# Designing a minibinder against an Apibacter acyl-CoA thioesterase

The target, an acyl-CoA thioesterase from Apibacter: MLVKEPESIHKIRFMDCDPIGHLSNIRYFDYMLNAREDHCLENYQIDNYEQSKKTGCLWVVLQNQIAYIKEVKFNQQIKITSKIIKFSDKTNTVEILMYDKEKKMIHAVLWLTLIYFNLKTRKSEEQPHNIINLFEDLKVNIPEDSFENRVSAFHNKNKEIQTI

The starting minibinder: MEKVYEYEREDGSKVTVIVRDLGDDRYTVEMIIRFPDDDLTGYTYFYFTSEAWLNSLLSELGLKRFRR

The predicted pose of the binder on its target:
């Protein structure tokens, strides 16, 4: 059974928060990227470190686009989801969403674009054929055509939940 | 409006941070990291809906507050 949008639960740690008790902006990446790596390993048996050891190539971050929508507090439990939304012969883009534990409110949106990179030649390369085939099966179509429009849609969704 | 910050990290990478005020309490930050011996450039795009949140990021990066 192919899981297109894996999920995981995480607890926000004291050391990751600013003095007010909110998750610091840079630490959102730590939680979201670590969850993404775990999702790939557990659901697809993709291990970037092992890939580099076996082939000399690995996925490296080409671009991050992040929007902070609702603050997350020390000790809060959050749910992180990830899914492939776009790919090419050399790149893939993952949407990583941070929700409250109940998956009602969006706290942050990340579009992570990775490029397949040869460590010896220092040039991009085409992703392995088996991975492209997997991405074809995993890709989730979203209605928005830009990151900004996607973020706006999530802001509006949060507002609807908060309105009585 | 646009403000640019430039600095070098201890590992020799050069960082450019570009802050843009898009109006209506919308702000973007582009963070570009270049390694002199590498064909790889890191790119991070941040989107904010408040100046306070933008300045929180700038503080975490050790940069001066954004002023209009």
């Amino acid at each position: 059974m192919l899981v297109k949008e894996p999920e995981s639960i995480h607890k926000i740690r004291f050391m990751d928060c600013d003095p007010i008790g909110h998750l610091s902006n840079i630490r959102y990446f730590d939680y979201m990227l670590n969850a993404r790596e775990d999702h790939c390993l557990e659901n697809y048996q993709i291990d970037n470190y092992e890939q580099s050891k076996k082939t000399g190539c690995l996925w490296v971050v080409l671009q991050n686009q992040i929007a902070y929508i609702k603050e997350v507090k020390f000790n809060q439990q959050i749910k992180i989801t990830s899914k492939i939304i776009k790919f090419s012969d050399k790149t893939n883009t993952v949407e990583i969403l941070m929700y409250d534990k109940e998956k009602k409110m969006i706290h942050a949106v990340l579009w992570l674009t990775l490029i397949y990179f040869n460590l010896k030649t220092r040039k991009s390369e085409e992703q392995p054929h088996n991975i492209i085939n997997l991405f074809e099966d995993l890709k989730v179509n979203i209605p928005e055509d830009s990151f900004e429009n996607r973020v706006s849609a999530f802001h509006n969704k949060n507002k609807e939940i908060q309105t009585i | 409006m646009e403000k640019v910050y430039e600095y070098e990290r201890e590992d020799g990478s050069k960082v450019t941070v570009i802050v843009r005020d898009l109006g209506d309490d919308r702000y973007t930050v582009e963070m570009i990291i270049r390694f002199p011996d590498d064909d790889l450039t890191g790119y991070t795009y941040f989107y904010f809906t408040s100046e306070a949140w933008l300045n929180s990021l700038l503080s975490e990066l050790g940069l001066k507050r954004f002023r209009r």

The site centers on a target strand, V60 to Y68, which pairs with binder strand 4 through backbone hydrogen bonds. On one side, target N25, I26, Y28 and F29 form a helical patch near binder helix 1. Target F147 and E148 also flank the paired strands, and target R122 meets a binder loop.

All structures and outcomes here are computed rather than measured, reflecting how a prediction model rates each interface. Each mutant is built on and compared with the baseline, the best design so far.

## 1. E10D+T49I+W53L+E60M

What do these changes to the loops and helix 1 do to the starting design?

The mutant is predicted to bind worse. In the baseline, binder W53 lies against target Y68 to E71 and hydrogen-bonds to N25. Binder E60 bonds to target N25 and I26, binder T49 touches target H155, and binder E10 has no stable partner. The mutant cannot be placed reliably, so the cause is unresolved.

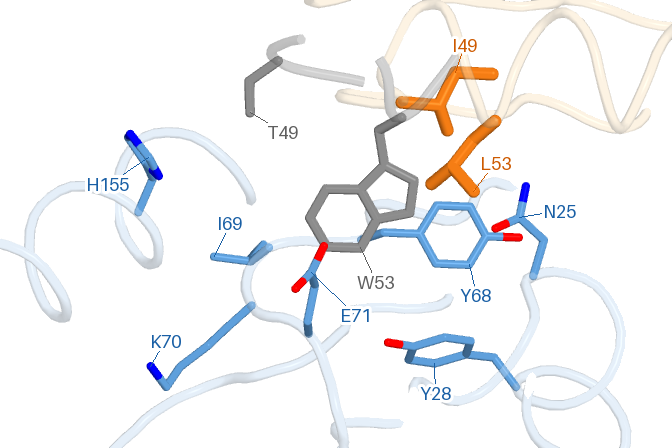
W53L and T49I near target N25, Y68, E71 and H155, with old side chains gray, new ones orange and target residues blue. These views use one predicted model apiece and draw its polar contacts as dashes; the text counts only contacts that most of the models share.

## 2. L40I+E60A

How does the binder fare with isoleucine at 40 and alanine at 60?

This is a predicted loss, with no dependable model of the complex. Binder L40 only grazes target V60 and F117, whereas binder E60 hydrogen-bonds to the backbone of target N25 and I26. Alanine's side chain cannot do that, making E60A the likelier cause, though it is not isolated.

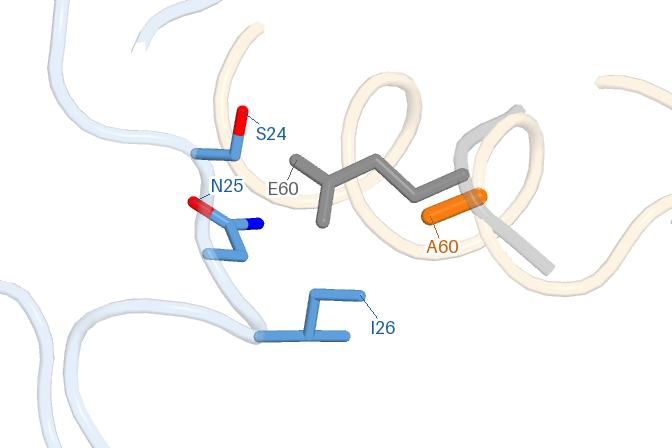
E60A beside target S24, N25 and I26.

## 3. Y45L

What happens when leucine replaces this tyrosine in strand 4?

The mutant is predicted to bind far better and becomes the baseline. Binder L45 keeps the backbone bonds to target N64 and I66 and the packing on Q65, but gives up tyrosine's contacts with target F147 and E148.

Binder R26 now forms a salt bridge with target E148, binder F46 reaches target I26, and binder L57 meets target N25. The smaller side chain may let the surrounding interface settle more closely.

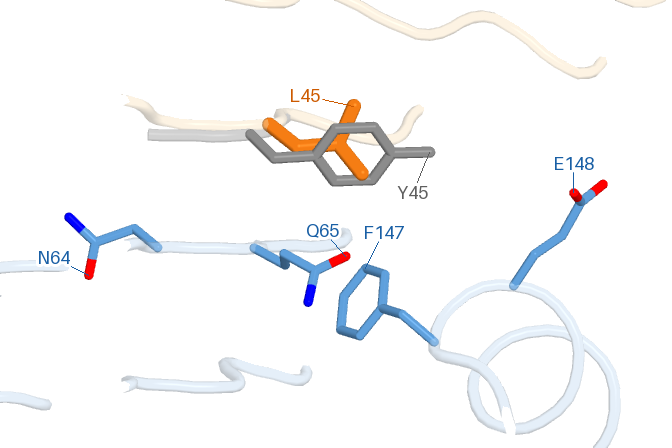
Y45L with target N64, Q65, F147 and E148.

## 4. R26M+D38L+Y43W+E60V

What follows from making these positions more hydrophobic?

A large predicted loss follows. The changes remove the charges that pair binder R26 with target E148 and binder D38 with target R122, along with the carboxylate facing target N25 and I26. They also enlarge the ring beside target Q63. The new arrangement is uncertain, and the effects cannot be separated.

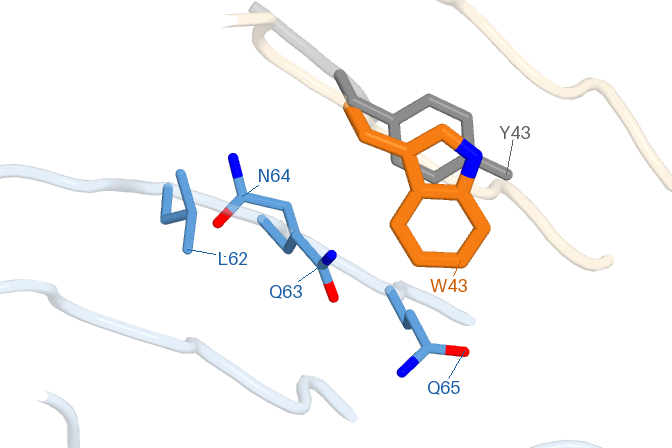
Y43W beside target L62 to Q65.

## 5. R26M+L40E+L57N+E60K

How does the interface respond to this redistribution of charge?

Predicted binding is far worse, and no reliable placement emerges. Methionine cannot keep binder R26's salt bridge to target E148, and binder L57, which rested on target N25, turns polar. Lysine cannot accept hydrogen bonds from the target backbone as binder E60 can. Any of these could contribute, while binder L40 had only brushed target R122.

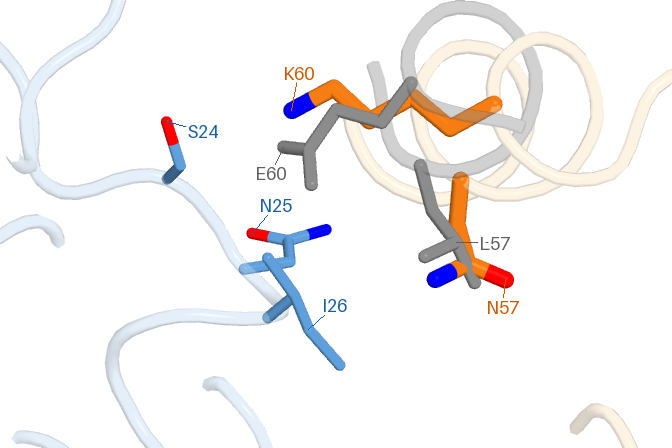
E60K and L57N near target S24, N25 and I26.

## 6. T28V+W53R

What comes of valine in strand 3 and arginine in helix 1?

The pair gives a predicted loss. Binder R53 retains contact with target N25 and Y68, adding a hydrogen bond to Y28 and a salt bridge to E71. However, tryptophan's packing on target I69 and K70 disappears, as does the backbone bond from binder Y47 to target Y68. Binder position 28 makes no lasting contact either way, but an indirect effect remains possible.

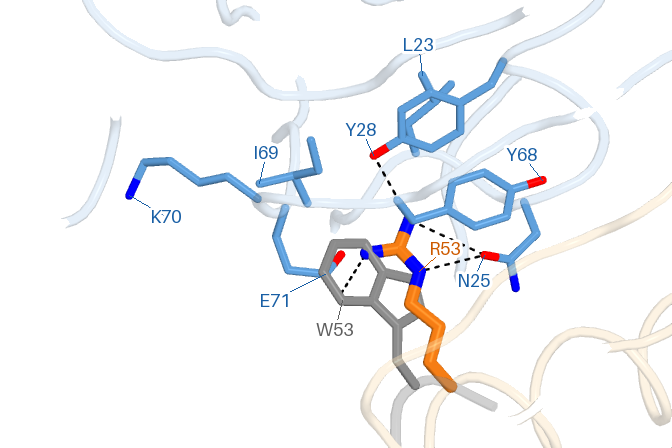
W53R among target N25, Y28 and Y68 to E71.

## 7. F46V+Y47I

How do branched aliphatic side chains compare with these rings in strand 4?

They are predicted to bind far worse. Binder F46 nestles among target I26, F29, I66 and Y68, while binder Y47 covers target A67, E148 and V151. Valine and isoleucine suit strands but may not fill these spaces. The mutant's position is too uncertain to confirm this.

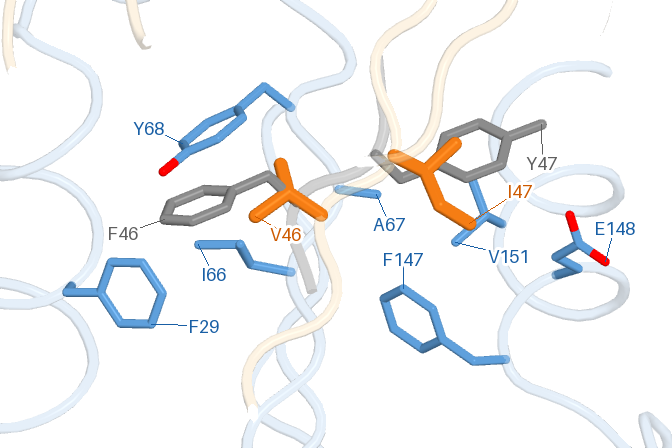
F46V and Y47I with target F29, I66, A67, Y68, E148 and V151.

## 8. L45F

What does phenylalanine do at position 45?

It brings a large predicted loss. Binder F45 keeps the strand pairing and adds contact with target F147. Elsewhere, binder F46 loses target I26, and binder W53 and L57 lose contacts with target N25, although binder E60 gains packing on I26. As with tyrosine, a ring here seems to disturb the fit, at least with these neighbors.

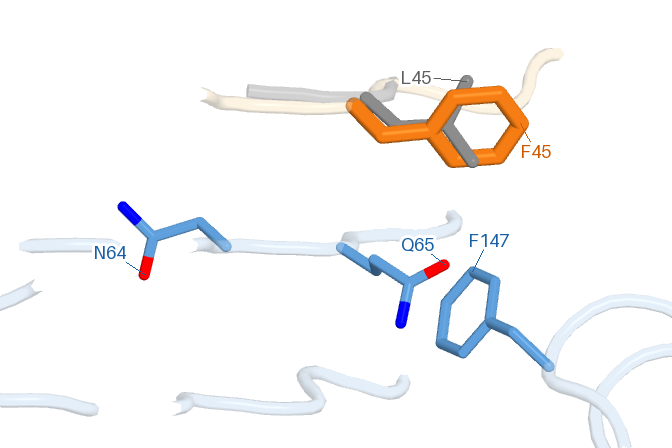
L45F beside target N64, Q65 and F147.

## 9. L22D+R26N+L45D+F46E

What if the binder's strands become more acidic?

The mutant is predicted to bind far worse and has no trustworthy placement. F46E puts a charge where the binder met the hydrophobic surface around target F29 and I66, which is probably costly. L45D adds another beside target Q65, and R26N removes target E148's salt-bridge partner. Binder L22 had no regular contact.

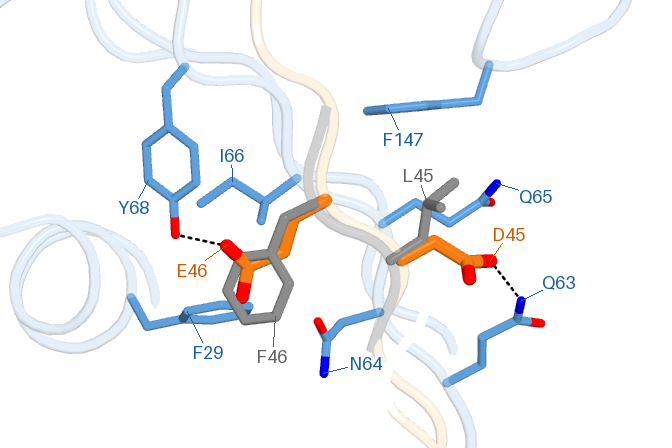
F46E and L45D near target F29, Q65, I66 and Y68.

## 10. L40F+F46I+Y47F+F48Y

What is the effect of rearranging the rings along strand 4?

The result is a large predicted loss. The strand slips by a residue: binder I46 takes over the backbone bonds to target N64 and I66, binder F47 fills F46's former pocket, and binder Y48 moves onto target A67. Binder F40 reaches target F117, but the salt bridge to target E148 breaks. Even conservative changes can together shift a strand's register.

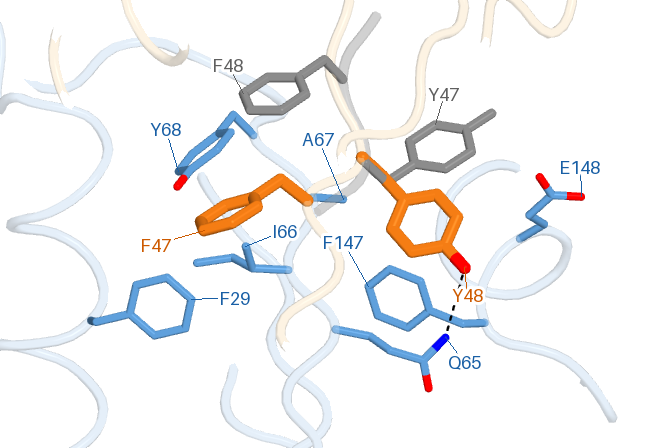
Y47F and F48Y near target F29 and Q65 to Y68, with the old binder overlaid on the new pose.

## 11. Y43R+L45F

How does L45F behave alongside arginine at 43?

Predicted binding is about unchanged, so the baseline stays. Binder R43 drops tyrosine's packing on target Q63 and adds a backbone bond to target L62. Binder F45 now lies on target Q63 and Q65, and binder L40 meets target V60. Since L45F alone was a large predicted loss, Y43R compensates, perhaps by freeing room for the ring near Q63.

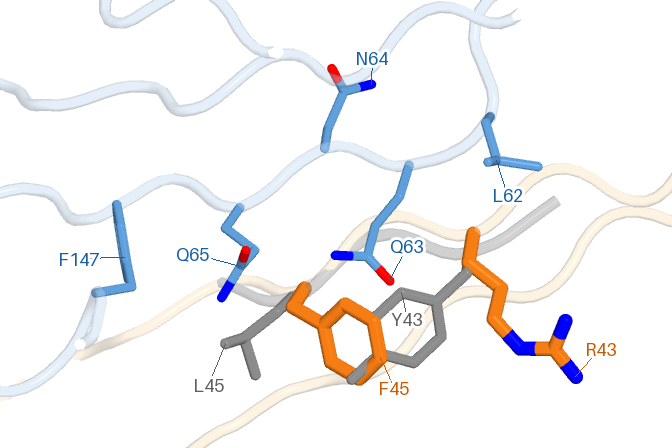
Y43R and L45F with target L62 to Q65 and F147.

## 12. L22I+L40Y+Y47E+E60L

Where does this combination leave the binder?

It is predicted to bind far worse. Binder E47 keeps its backbone bonds but leaves target E148, possibly through charge repulsion, and binder R26 loses its salt bridge there too. Binder L60 touches target I26 without glutamate's hydrogen bonds. Binder I22 and Y40 offer little contact in return.

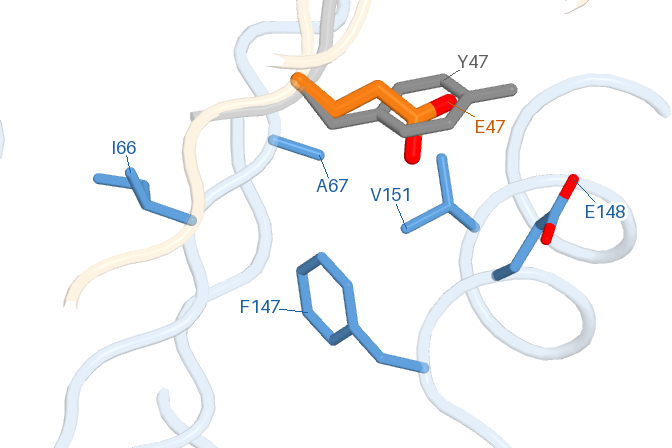
Y47E near target A67, E148 and V151.

## 13. Y43T+F48V+S56N+E60H

What do smaller strand residues and different polar helix residues produce?

They produce a large predicted loss. Binder T43 still pairs with the target strand, and binder V48 still touches target Y68. The helix looks the likelier source: binder H60 has no stable contact, while binder positions 53 and 56 lose their hydrogen bonds to target N25.

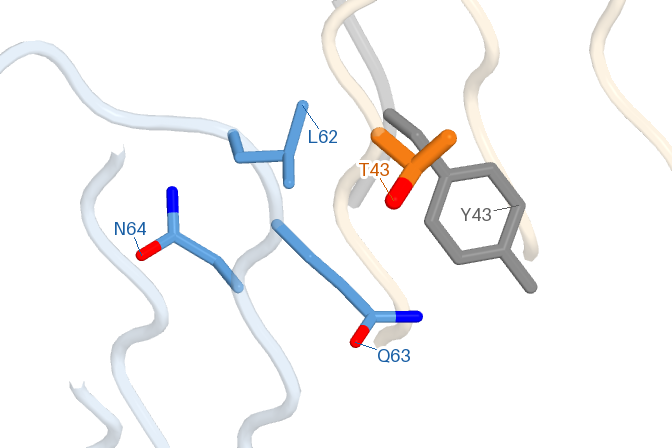
Y43T beside target L62, Q63 and N64.

## 14. E10P+D38L+G42V+W53R

How does W53R fare with these companions?

This mutant is predicted to bind better and becomes the baseline. Binder V42 packs against target V61, where glycine had no lasting contact, and valine generally favors strands. Binder L38 trades the salt bridge with target R122 for packing, while binder D37 gains a hydrogen bond there. Binder R53 again links target N25, Y28 and E71, and binder P10 stays off the interface.

W53R has now appeared in both a predicted loss and a predicted gain, so its own contribution is unclear.

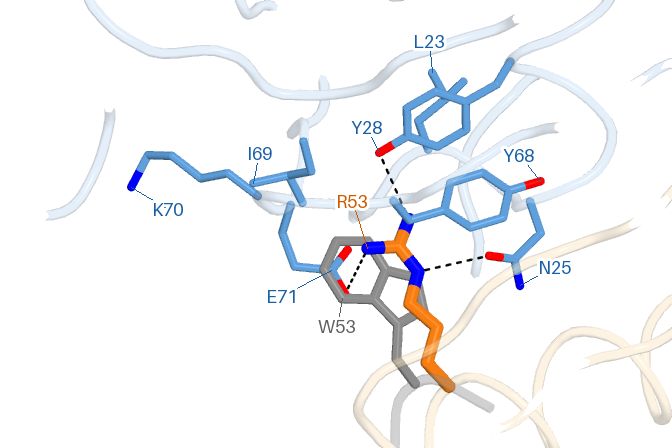
W53R with target N25, Y28, Y68 and E71.

## 15. Y47M+L61P

What happens with methionine in strand 4 and proline in helix 1?

The predicted loss is large. Binder M47 keeps the packing on target A67 and F147 but lacks tyrosine's hydrogen bond to Q65. Binder L61 only skimmed target I26, and P61 has no stable contact, yet binder S56 and E60 both lose hydrogen bonds to target N25. Proline may distort the helix that positions them.

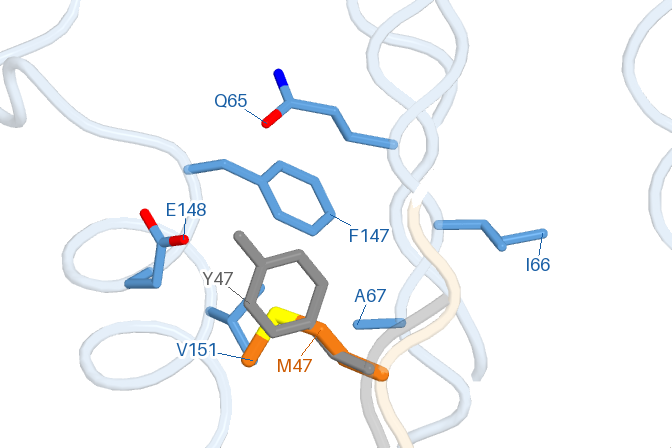
Y47M among target Q65, A67, F147 and E148.

## 16. M31E+Y43R

What does adding these opposite charges do?

It yields a predicted gain, and both changes join the baseline. Binder R43 makes the same backbone bonds to target L62 and N64 as Y43 did, and binder position 31 remains off the interface. Binder L38 gains packing on target F117, as does binder E60 on target I26. The changed residues' own contacts do not explain the result.

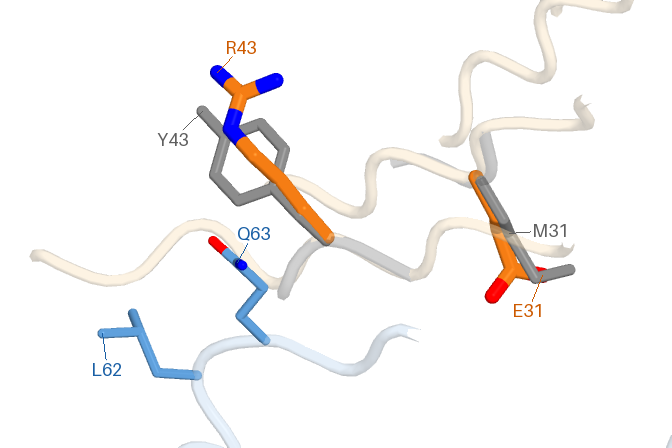
Y43R and M31E with target L62 and Q63.

## 17. L57V+E60V

How does helix 1 respond to a pair of valines?

The mutant is predicted to bind far worse. Binder V57 touches target N25 but no longer reaches I26. Binder V60 loses all of glutamate's contacts with target S24 to I26, and binder S56 loses its bond to target N25. Shorter reach, lost polarity and valine's low helix preference could all contribute.

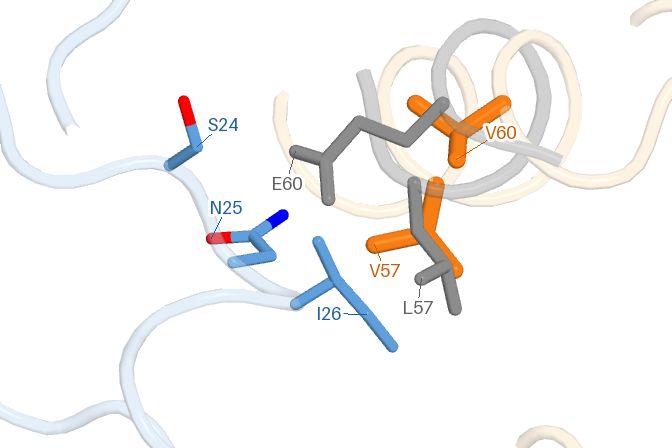
E60V and L57V beside target S24, N25 and I26.

## The resulting design

Mutant 16 is the best overall and is predicted to bind far better than the start. It carries E10P+M31E+D38L+G42V+Y43R+Y45L+W53R, and its interface is modelled with confidence.

Its sequence: MEKVYEYERPDGSKVTVIVRDLGDDRYTVEEIIRFPDLDLTVRTLFYFTSEARLNSLLSELGLKRFRR

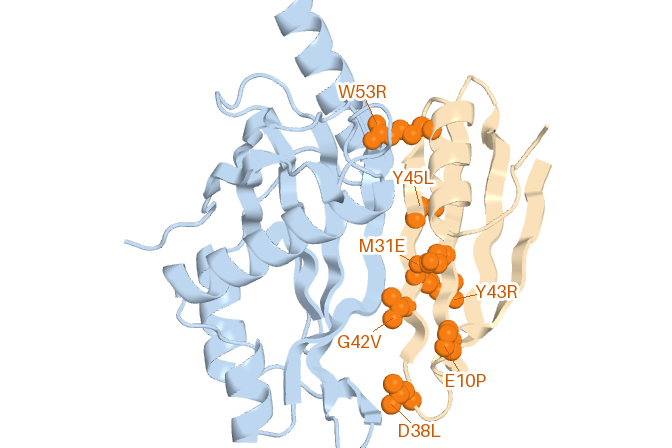
The final complex, with the target pale blue, the binder pale orange and side chains that differ from the start as orange spheres.

## What this target wants from a binder

The predictions favor a binder strand whose positions 43, 45 and 47 pair with the backbone of target L62, N64 and I66. Leucine at binder 45 is the only change to give a predicted gain alone. The favored strand also keeps aromatic F46 against target I26, F29, I66 and Y68, with Y47 over target A67 and F48 on target Y68.

In binder helix 1, the predictions favor small polar S56, hydrophobic L57 and acidic E60 around target N25 and I26. Every mutant replacing E60 is a predicted loss, though each carries other changes. Binder L38 and V42 add nonpolar packing and binder R53 pairs with target E71, but these are supported only as part of a group, as are binder E31 and R43.

The predictions argue against a ring at binder 45 while tyrosine occupies 43. They also disfavor combinations that put acidic residues at 45 to 47, remove the rings at 46 or 47, shift the strand's register, or place proline in helix 1.